The surface this nanobody covers is a spread of β-strands and adjoining loops on a DUF3617 family protein from Pseudomonadota. All structures and binding effects here are computed, not measured, and may be mistaken.

Target: MRMTAVFATGLVAFLSGAQVSATDLPKEGSYDFMSCYSGTVNAIGFSKTHDASTSEYGGTIQSNPPGGLFDKVAFRCISLSYSEDGKTSTTIVCEGVDRDGHKYMTRIVGDGTNITRKVVAGTGKYEGMTASGTVEAMGPFGVSKPGTVQNCNHQKGSYRLK

Starting nanobody: QVQLVESGGGSVQAGGSLRLSCAASGNISDIKAVGWFRQAPGKEREGVAALELLFKNGYYADSVKGRFTVSLDNAKNTVYLQMNSLKPEDTALYYCAASETSSRVYRLSTDLYDYWGQGTQVTVSA

Co-folded model of the target and the binder:
Amino acid sequence: MRMTAVFATGLVAFLSGAQVSATDLPKEGSYDFMSCYSGTVNAIGFSKTHDASTSEYGGTIQSNPPGGLFDKVAFRCISLSYSEDGKTSTTIVCEGVDRDGHKYMTRIVGDGTNITRKVVAGTGKYEGMTASGTVEAMGPFGVSKPGTVQNCNHQKGSYRLK
Amino acid sequence: QVQLVESGGGSVQAGGSLRLSCAASGNISDIKAVGWFRQAPGKEREGVAALELLFKNGYYADSVKGRFTVSLDNAKNTVYLQMNSLKPEDTALYYCAASETSSRVYRLSTDLYDYWGQGTQVTVSA
């Protein structure tokens, strides 16, 4: 008994597109991205009015649509929060690195109610960059291991390049 | 002056679900954390869940982890407690509380919280 199978081979055409680097982006523009991260928290619980915590976390950025200024950035942050007489102070410093090795650094300072976020340094395409926008937390998420944090946020805003 | 009003309590059989609501009103701009507490007959009031409002991190007592979820509706100034897989030992009067301070260590401590609702009863039958 003979069985004959015929396989049709399709021709796949590859379209060559111009490579667009981040240095081709407008000097002013908008960003819209999802940022997800995981990290660890350590704490000092002196009292309910005097405590402190540190955290270290890292994550990734996915632009919407793909290809924006911050698309595919990997980032890490370190932070200190403390309360003195029930008044909270927070400082967070983050570094983002894109796929070409270009970097930026941000500082976040907060008083427990409001935050101020600033780009404080950048290299390559991020040199001289300023940015401002909103952060919408998507949490709360579960905690996968004691002493850890997992969260995502959605960020939208505008940037200016040098 | 912050006012908190709980709702959504009731009776349910073991394995059931309920969603509690905590509507906040008044001068809420300085609130940094919201907590859910419960008090069973003959027991001390205990922390169940909390939500830190700046970054929206949630925290849970071990006894409810994986079963209860806190969430926020900013437009309605309302915090929710979704309670799944309820057990008879979850029977208690549930309170919403708010604080002008946040703390990672004391987030489930009654002493952190300045404002309290009247409570809503949850009864879980076998």

Numbering runs sequentially along each chain, not by an antibody scheme. Mutations are always in the binder, and each trial modifies the reference, the best design so far.

Would the Gly58→Asn/Tyr106→Asn variant bind more weakly than the reference, or more strongly? More weakly, the prediction says. Tyr106 in CDR3 lies against target Gly45, Ser47 and Lys48, a surface that a small amide may cover poorly. Gly58 in CDR2 only grazes target Pro140. The variant has no reliable pose to examine.

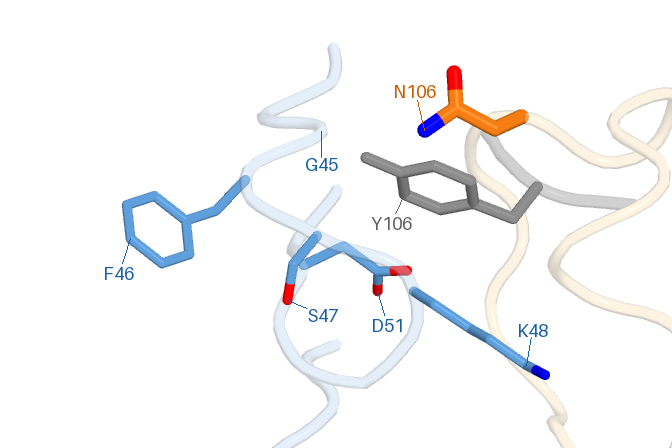
Tyr106→Asn near target Gly45, Ser47 and Lys48, with the old side chain gray, the new one orange and target residues blue. Dashes in these pictures mark polar contacts in a single prediction; a bond that most other predictions lack is treated as absent in the text.

Suppose Gly58→Pro/Ser103→Lys/Asp111→Tyr were present. Would this be a poorer binder? Yes, it is predicted to be far poorer. In the reference's CDR3, Ser103 hydrogen-bonds to target Asp51 and Asp111 rests against target Lys48. Larger residues might crowd these sites, and proline restricts the backbone, but the variant's placement is too uncertain to tell.

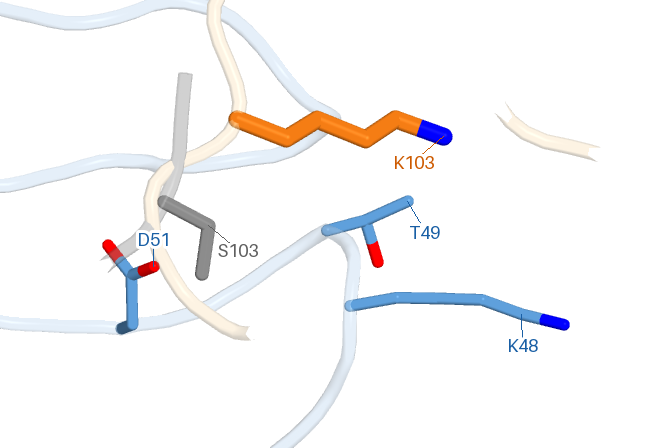
Ser103→Lys near target Lys48, Thr49 and Asp51.

Would Lys32→Gln/Lys56→Ile/Ser102→Leu disrupt binding? Yes, severe disruption is expected. Lys32 in CDR1 hydrogen-bonds to target Thr113, Lys56 in CDR2 leans on target Ala137, and Ser102 in CDR3 skims target Ser83 and Thr88. No dependable complex emerges, so the cause stays open.

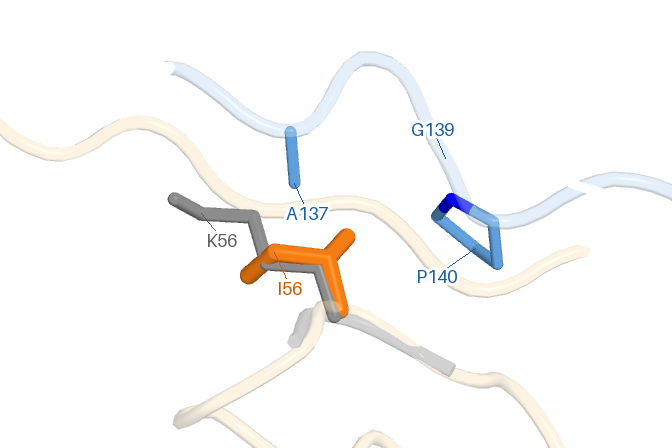
Lys56→Ile, overlaid on the reference pose, near target Ala137, Gly139 and Pro140.

How would binding shift if the binder took on Leu54→Val/Ser102→Lys? It is predicted to weaken sharply. Leu54 in CDR2 reaches target Gly112, Thr113 and Ile115. Valine may fall short of them, while lysine adds bulk and charge at 102. Without a trustworthy pose, both ideas remain guesses.

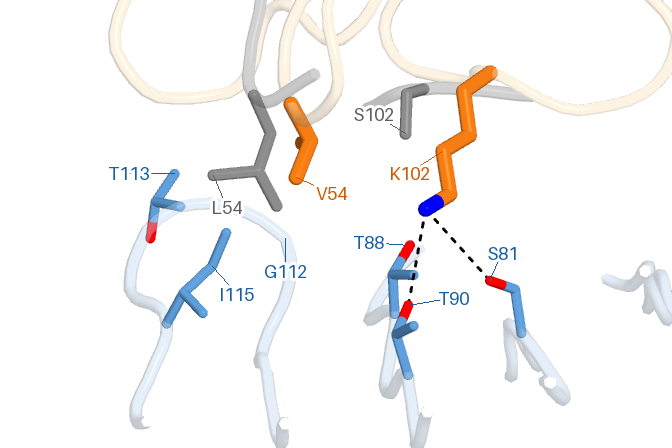
Leu54→Val/Ser102→Lys near target Ser81, Thr88, Gly112 and Ile115.

Can you tell how binding shifts, if at all, with Asn57→Leu/Tyr106→Trp? It hardly shifts in the model, and the reference stays. Leucine at 57 in CDR2 gives up a hydrogen bond to target Asn151. Trp106 bonds to the backbone of target Ser47 instead of Gly45 and still lies against target Lys48. Binder Thr101 also loses its bond to target Gly86, and the contacts do not explain why these losses cost so little.

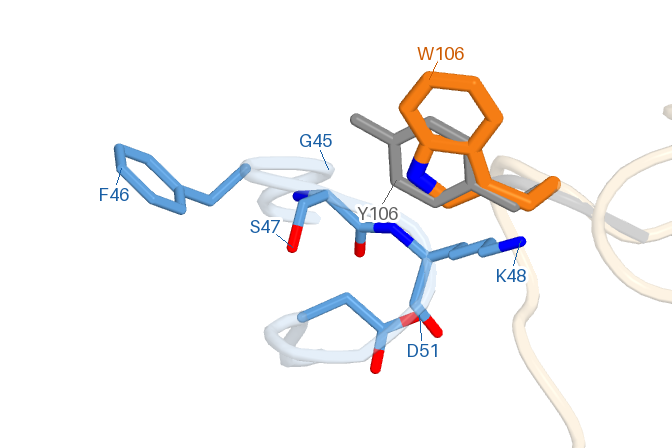
Tyr106→Trp near target Gly45, Ser47 and Lys48.

Would the Phe55→Leu/Tyr106→Leu/Leu112→Ile variant bind more weakly or more strongly? Weaker binding is predicted. Phe55 in CDR2 presses on target Ile92, whereas Leu112 in CDR3 just brushes target Lys48. Losing the flat rings at 55 and 106 could reduce packing, though no convincing pose is available to check.

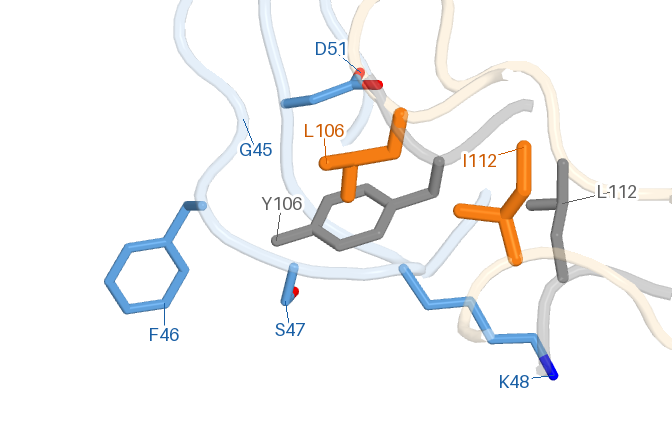
Tyr106→Leu/Leu112→Ile near target Gly45, Ser47 and Lys48.

Suppose the binder carried Lys56→Ala/Thr101→Ser. Would it become a poorer binder? Yes, according to the prediction. Both side chains shrink, which may thin the contact of 56 with target Ala137 and of 101, in CDR3, with target Gly86. The new arrangement is unresolved.

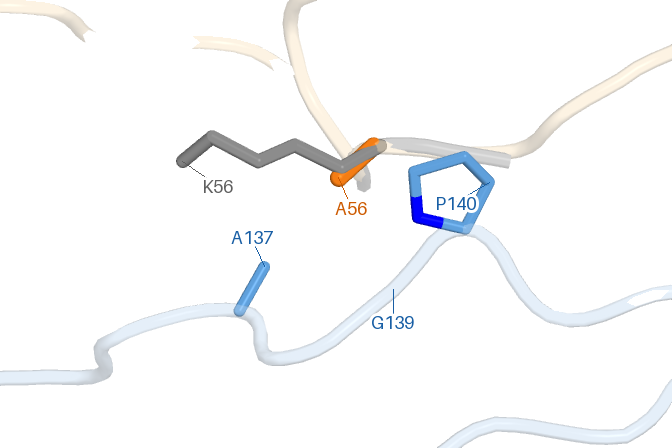
Lys56→Ala near target Ala137, Gly139 and Pro140.

Would Thr101→Tyr/Asp111→Val disrupt binding? No, it enhances predicted binding, and this variant becomes the reference. Tyr101 gives up threonine's hydrogen bond to target Gly86 but spreads across target Lys48, Thr49 and Gly86. Val111 forms a backbone hydrogen bond with target Lys48, which also gains a salt bridge to binder Asp114. Fuller engagement of this lysine plausibly helps, though neither mutation is tested alone.

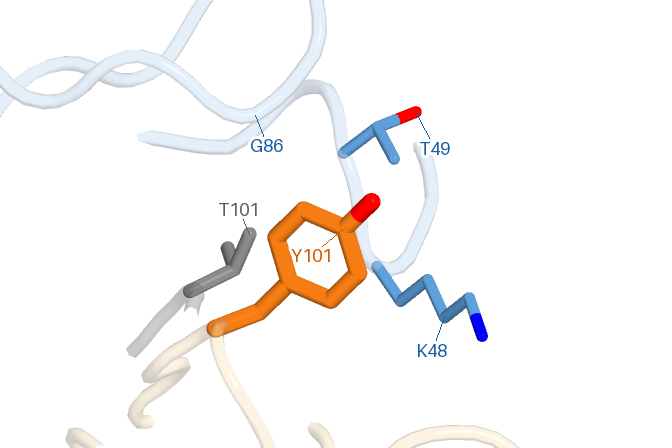
Thr101→Tyr near target Lys48, Thr49 and Gly86.

How would binding shift with Leu51→Thr/Tyr106→Phe? It is expected to strengthen, and both mutations enter the reference. Thr51 in CDR2 keeps leucine's contact with target Pro140. Phe106 loses tyrosine's hydrogen bonds to the target backbone but lies along target Gly45, Phe46, Ser47 and Lys48, suggesting that the ring matters more than the hydroxyl. Binder Phe55 also reaches target Ile115, and framework Tyr60 bonds to the backbone of target Phe141.

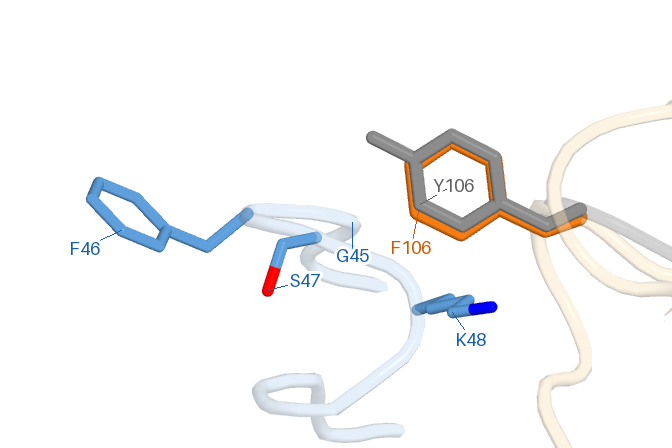
Tyr106→Phe near target Gly45, Phe46, Ser47 and Lys48.

Can you say how binding shifts, if at all, with Lys32→Gln/Leu54→Glu? The computed shift is downward. Gln32 only skims target Gly112, where lysine made firmer contact. Glu54 bonds to that glycine's backbone but loses leucine's packing against target Thr113 and Asn114. A charge beside the nonpolar target Ile115 may also be costly.

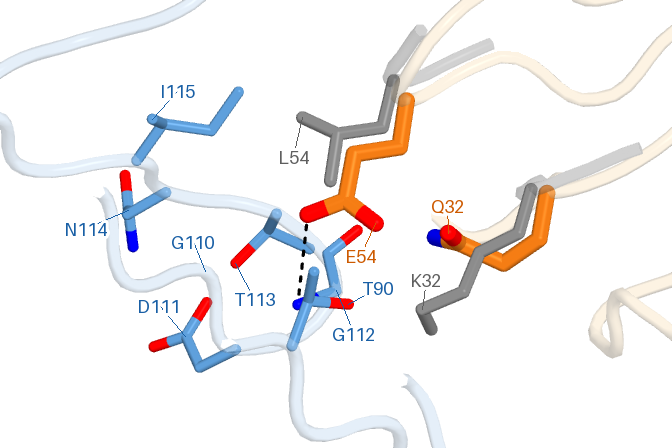
Lys32→Gln/Leu54→Glu near target Gly112, Thr113, Asn114 and Ile115.

Would the Gly58→Ser/Phe106→Trp variant bind more weakly or more strongly? More weakly, by prediction. Ser58 adds contact with target Pro140 and a bond to the backbone of target Phe141. Trp106 bonds to target Ser47 but leaves target Gly45 and Phe46. Tryptophan was tolerated in place of tyrosine alongside Asn57→Leu, so either it falls short of phenylalanine or serine shares the blame.

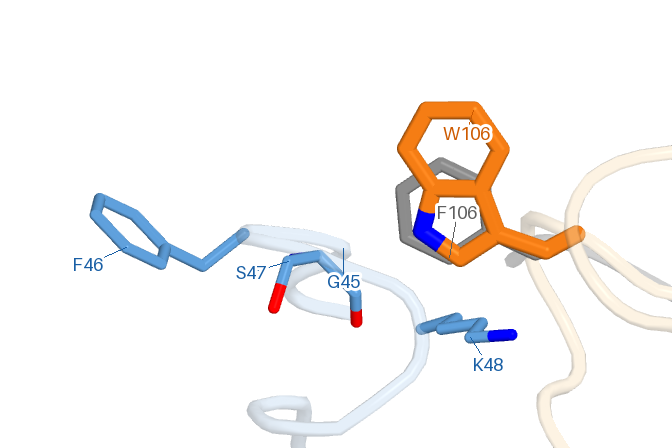
Phe106→Trp near target Gly45, Phe46, Ser47 and Lys48.

Suppose Lys56→Leu/Asn57→Tyr were present. Would the binder be poorer? Yes, it is modelled as poorer. Leu56 adds contact with target Pro140, and Tyr57 hydrogen-bonds to target Tyr37. However, both positions lose their bonds to target Asn151, and binder Phe55 leaves target Ile92. Those losses may outweigh the new contacts.

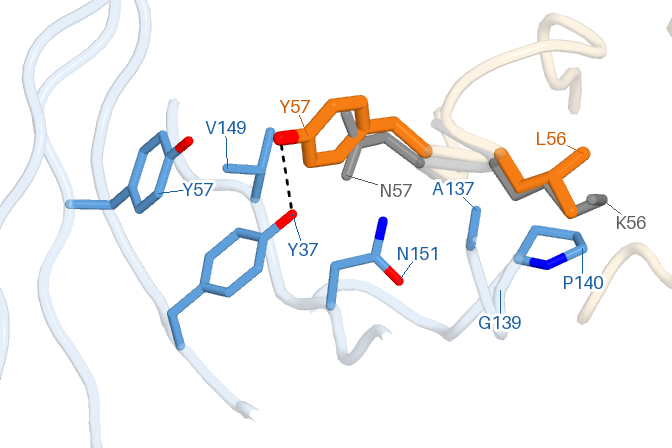
Lys56→Leu/Asn57→Tyr near target Tyr37, Ala137, Val149 and Asn151.

Would Asn57→Asp/Gly58→Glu disrupt binding? Yes, the predicted disruption is large. Asn57 touches target Val149 and bonds to target Asn151, while Gly58 sits near target Pro140, Phe141 and Val143. Adjacent negative charges probably suit this largely nonpolar patch badly, but no firm pose supports that inference.

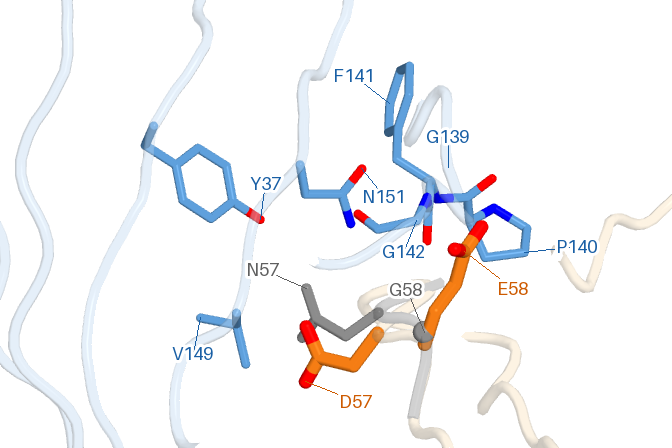
Asn57→Asp/Gly58→Glu, overlaid on the reference pose, near target Pro140, Phe141, Val149 and Asn151.

How would binding shift if the binder took on Phe55→Thr/Leu112→Ile? It is expected to weaken. Thr55 keeps the backbone bond to target Asn151 but loses the ring's packing against target Thr90, Ile92 and Ile115. Binder Leu54 and Phe106 also shed contacts. Ile112 settles against target Lys48, yet this and a few gains elsewhere apparently cannot compensate.

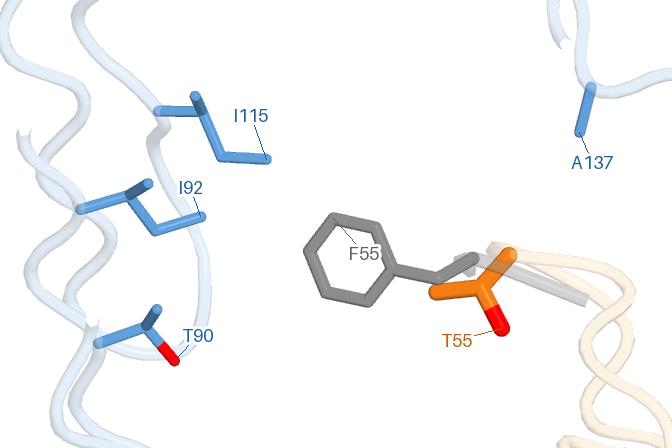
Phe55→Thr near target Thr90, Ile92 and Ile115.

Can you tell how binding shifts, if at all, with Gly58→Pro/Arg104→Gly? It shifts far downward in the prediction. Pro58 touches target Pro140 but may strain CDR2. In CDR3, Gly104 gains a backbone bond to target Asp51 while giving up arginine's packing against target Val41 and Ser53. Binder Lys65 also loses touch with target Pro146.

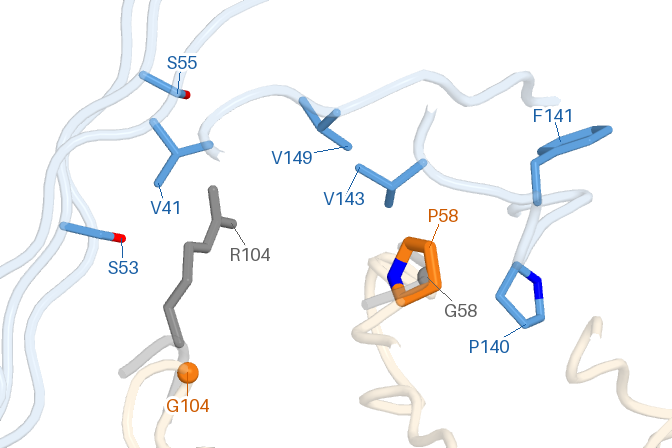
Gly58→Pro/Arg104→Gly near target Val41, Ser53, Pro140 and Phe141.

Would the Lys32→Tyr/Gly58→Ala/Phe106→Tyr variant bind more weakly or more strongly? Much weaker binding is predicted. Tyr32 finds no stable contact, and binder Leu54 slips off target Gly112 and Asn114. Tyr106 bonds to target Gly45 but packs over less of that strand, while Ala58 touches target Pro140. Earlier references carried Tyr106, so it seems unlikely to explain the whole drop.

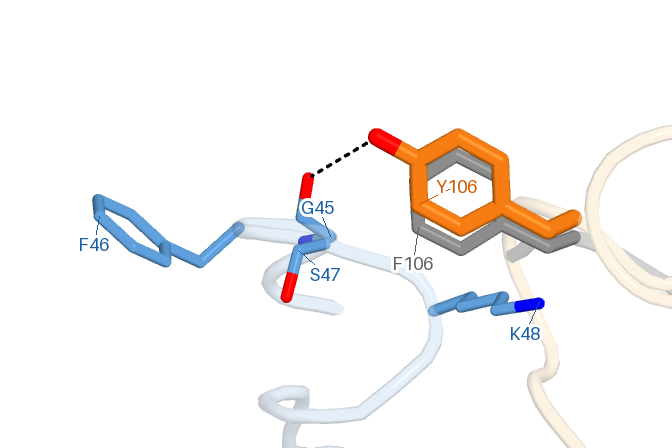
Phe106→Tyr near target Gly45, Phe46, Ser47 and Lys48.

Suppose Tyr101→Ile/Arg104→His/Val105→Ala were present. Would this be a poorer binder? No, it is predicted to be better, and it becomes the reference. His104 trades arginine's contact with target Val41 for a seat among target Asp51, Ala52, Ser53, Ser81 and Tyr82, and it hydrogen-bonds to target Ser83. Ala105 gives up valine's packing on target Gly45, but the backbones of both 104 and 105 now bond to target Asp51. Binder Asn57 also gains a bond to target Tyr37. Since Ile101 makes only faint contact, the closer fit around Asp51 is the likelier source of the gain.

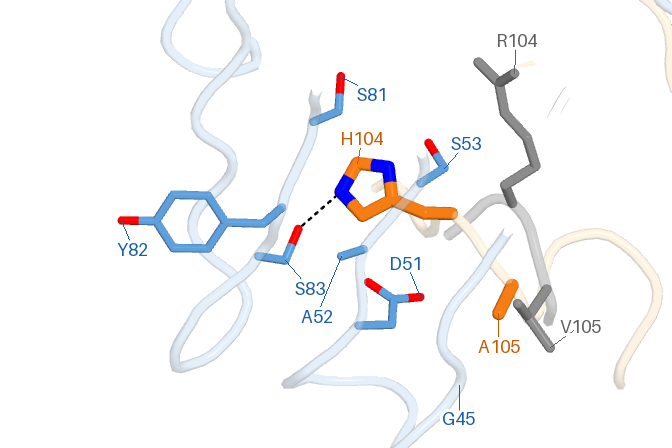
Arg104→His/Val105→Ala near target Asp51, Ser53, Ser81 and Ser83.

Would Phe55→Leu/Lys56→Gly/Phe106→Arg disrupt binding? Yes, the model points to heavy disruption. The mutations remove the ring on target Ile92 and Ile115 and the side chain on target Ala137 and Gly139. They also put a positive charge where Phe106 meets target Lys48. Any of these could hurt, and the variant yields no credible pose.

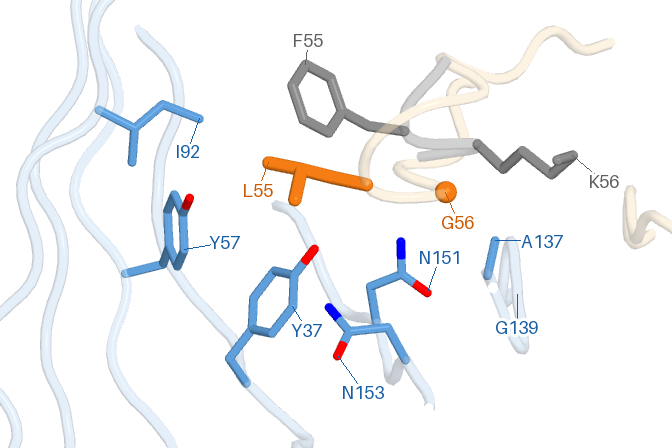
Phe55→Leu/Lys56→Gly near target Ile92, Ala137, Gly139 and Asn151.

The best design overall carries Leu51→Thr/Thr101→Ile/Arg104→His/Val105→Ala/Tyr106→Phe/Asp111→Val. It has a confidently modelled interface and is predicted to bind far better than the starting nanobody.

Final nanobody: QVQLVESGGGSVQAGGSLRLSCAASGNISDIKAVGWFRQAPGKEREGVAATELLFKNGYYADSVKGRFTVSLDNAKNTVYLQMNSLKPEDTALYYCAASEISSHAFRLSTVLYDYWGQGTQVTVSA

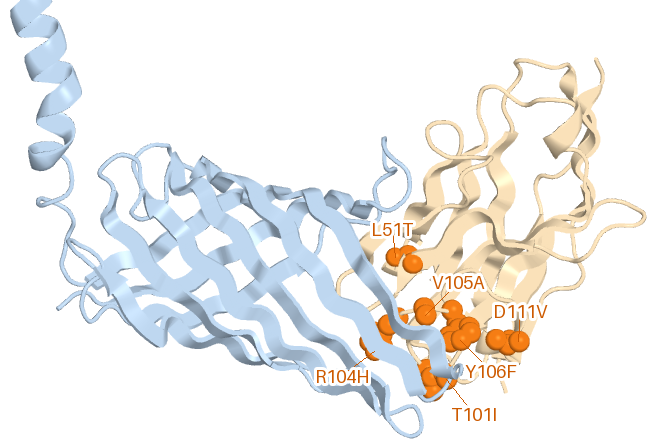
The final complex, with the target pale blue, the binder pale orange and side chains that differ from the start as orange spheres.

What does this target want from a binder? Every trial combines mutations, so single-position preferences are inferences. In CDR2, the predictions favor nonpolar Leu54 and Phe55 over target Ile115 and Ile92, the long Lys56 along target Ala137, and Asn57 bonding to target Tyr37 and Asn151. Thr51 and framework Tyr60 meet the target loop at Pro140 and Phe141.

In CDR3, they favor small, polar Ser103 and the backbones of His104 and Ala105 bonding to target Asp51, with the histidine ring reaching target Ser83. Phe106 supplies a flat ring over target Gly45, Ser47 and Lys48, while Val111 and acidic Asp114 engage that same lysine.

The predictions discourage shrinking the side chains at binder positions 54 to 56, placing acids at 54, 57 or 58, adding bulk at 102, and replacing Lys32 or the ring at 106 with a non-equivalent group. Gly58 is best left alone too, since every variant that gives it a side chain is predicted to bind more weakly, even when it adds contacts.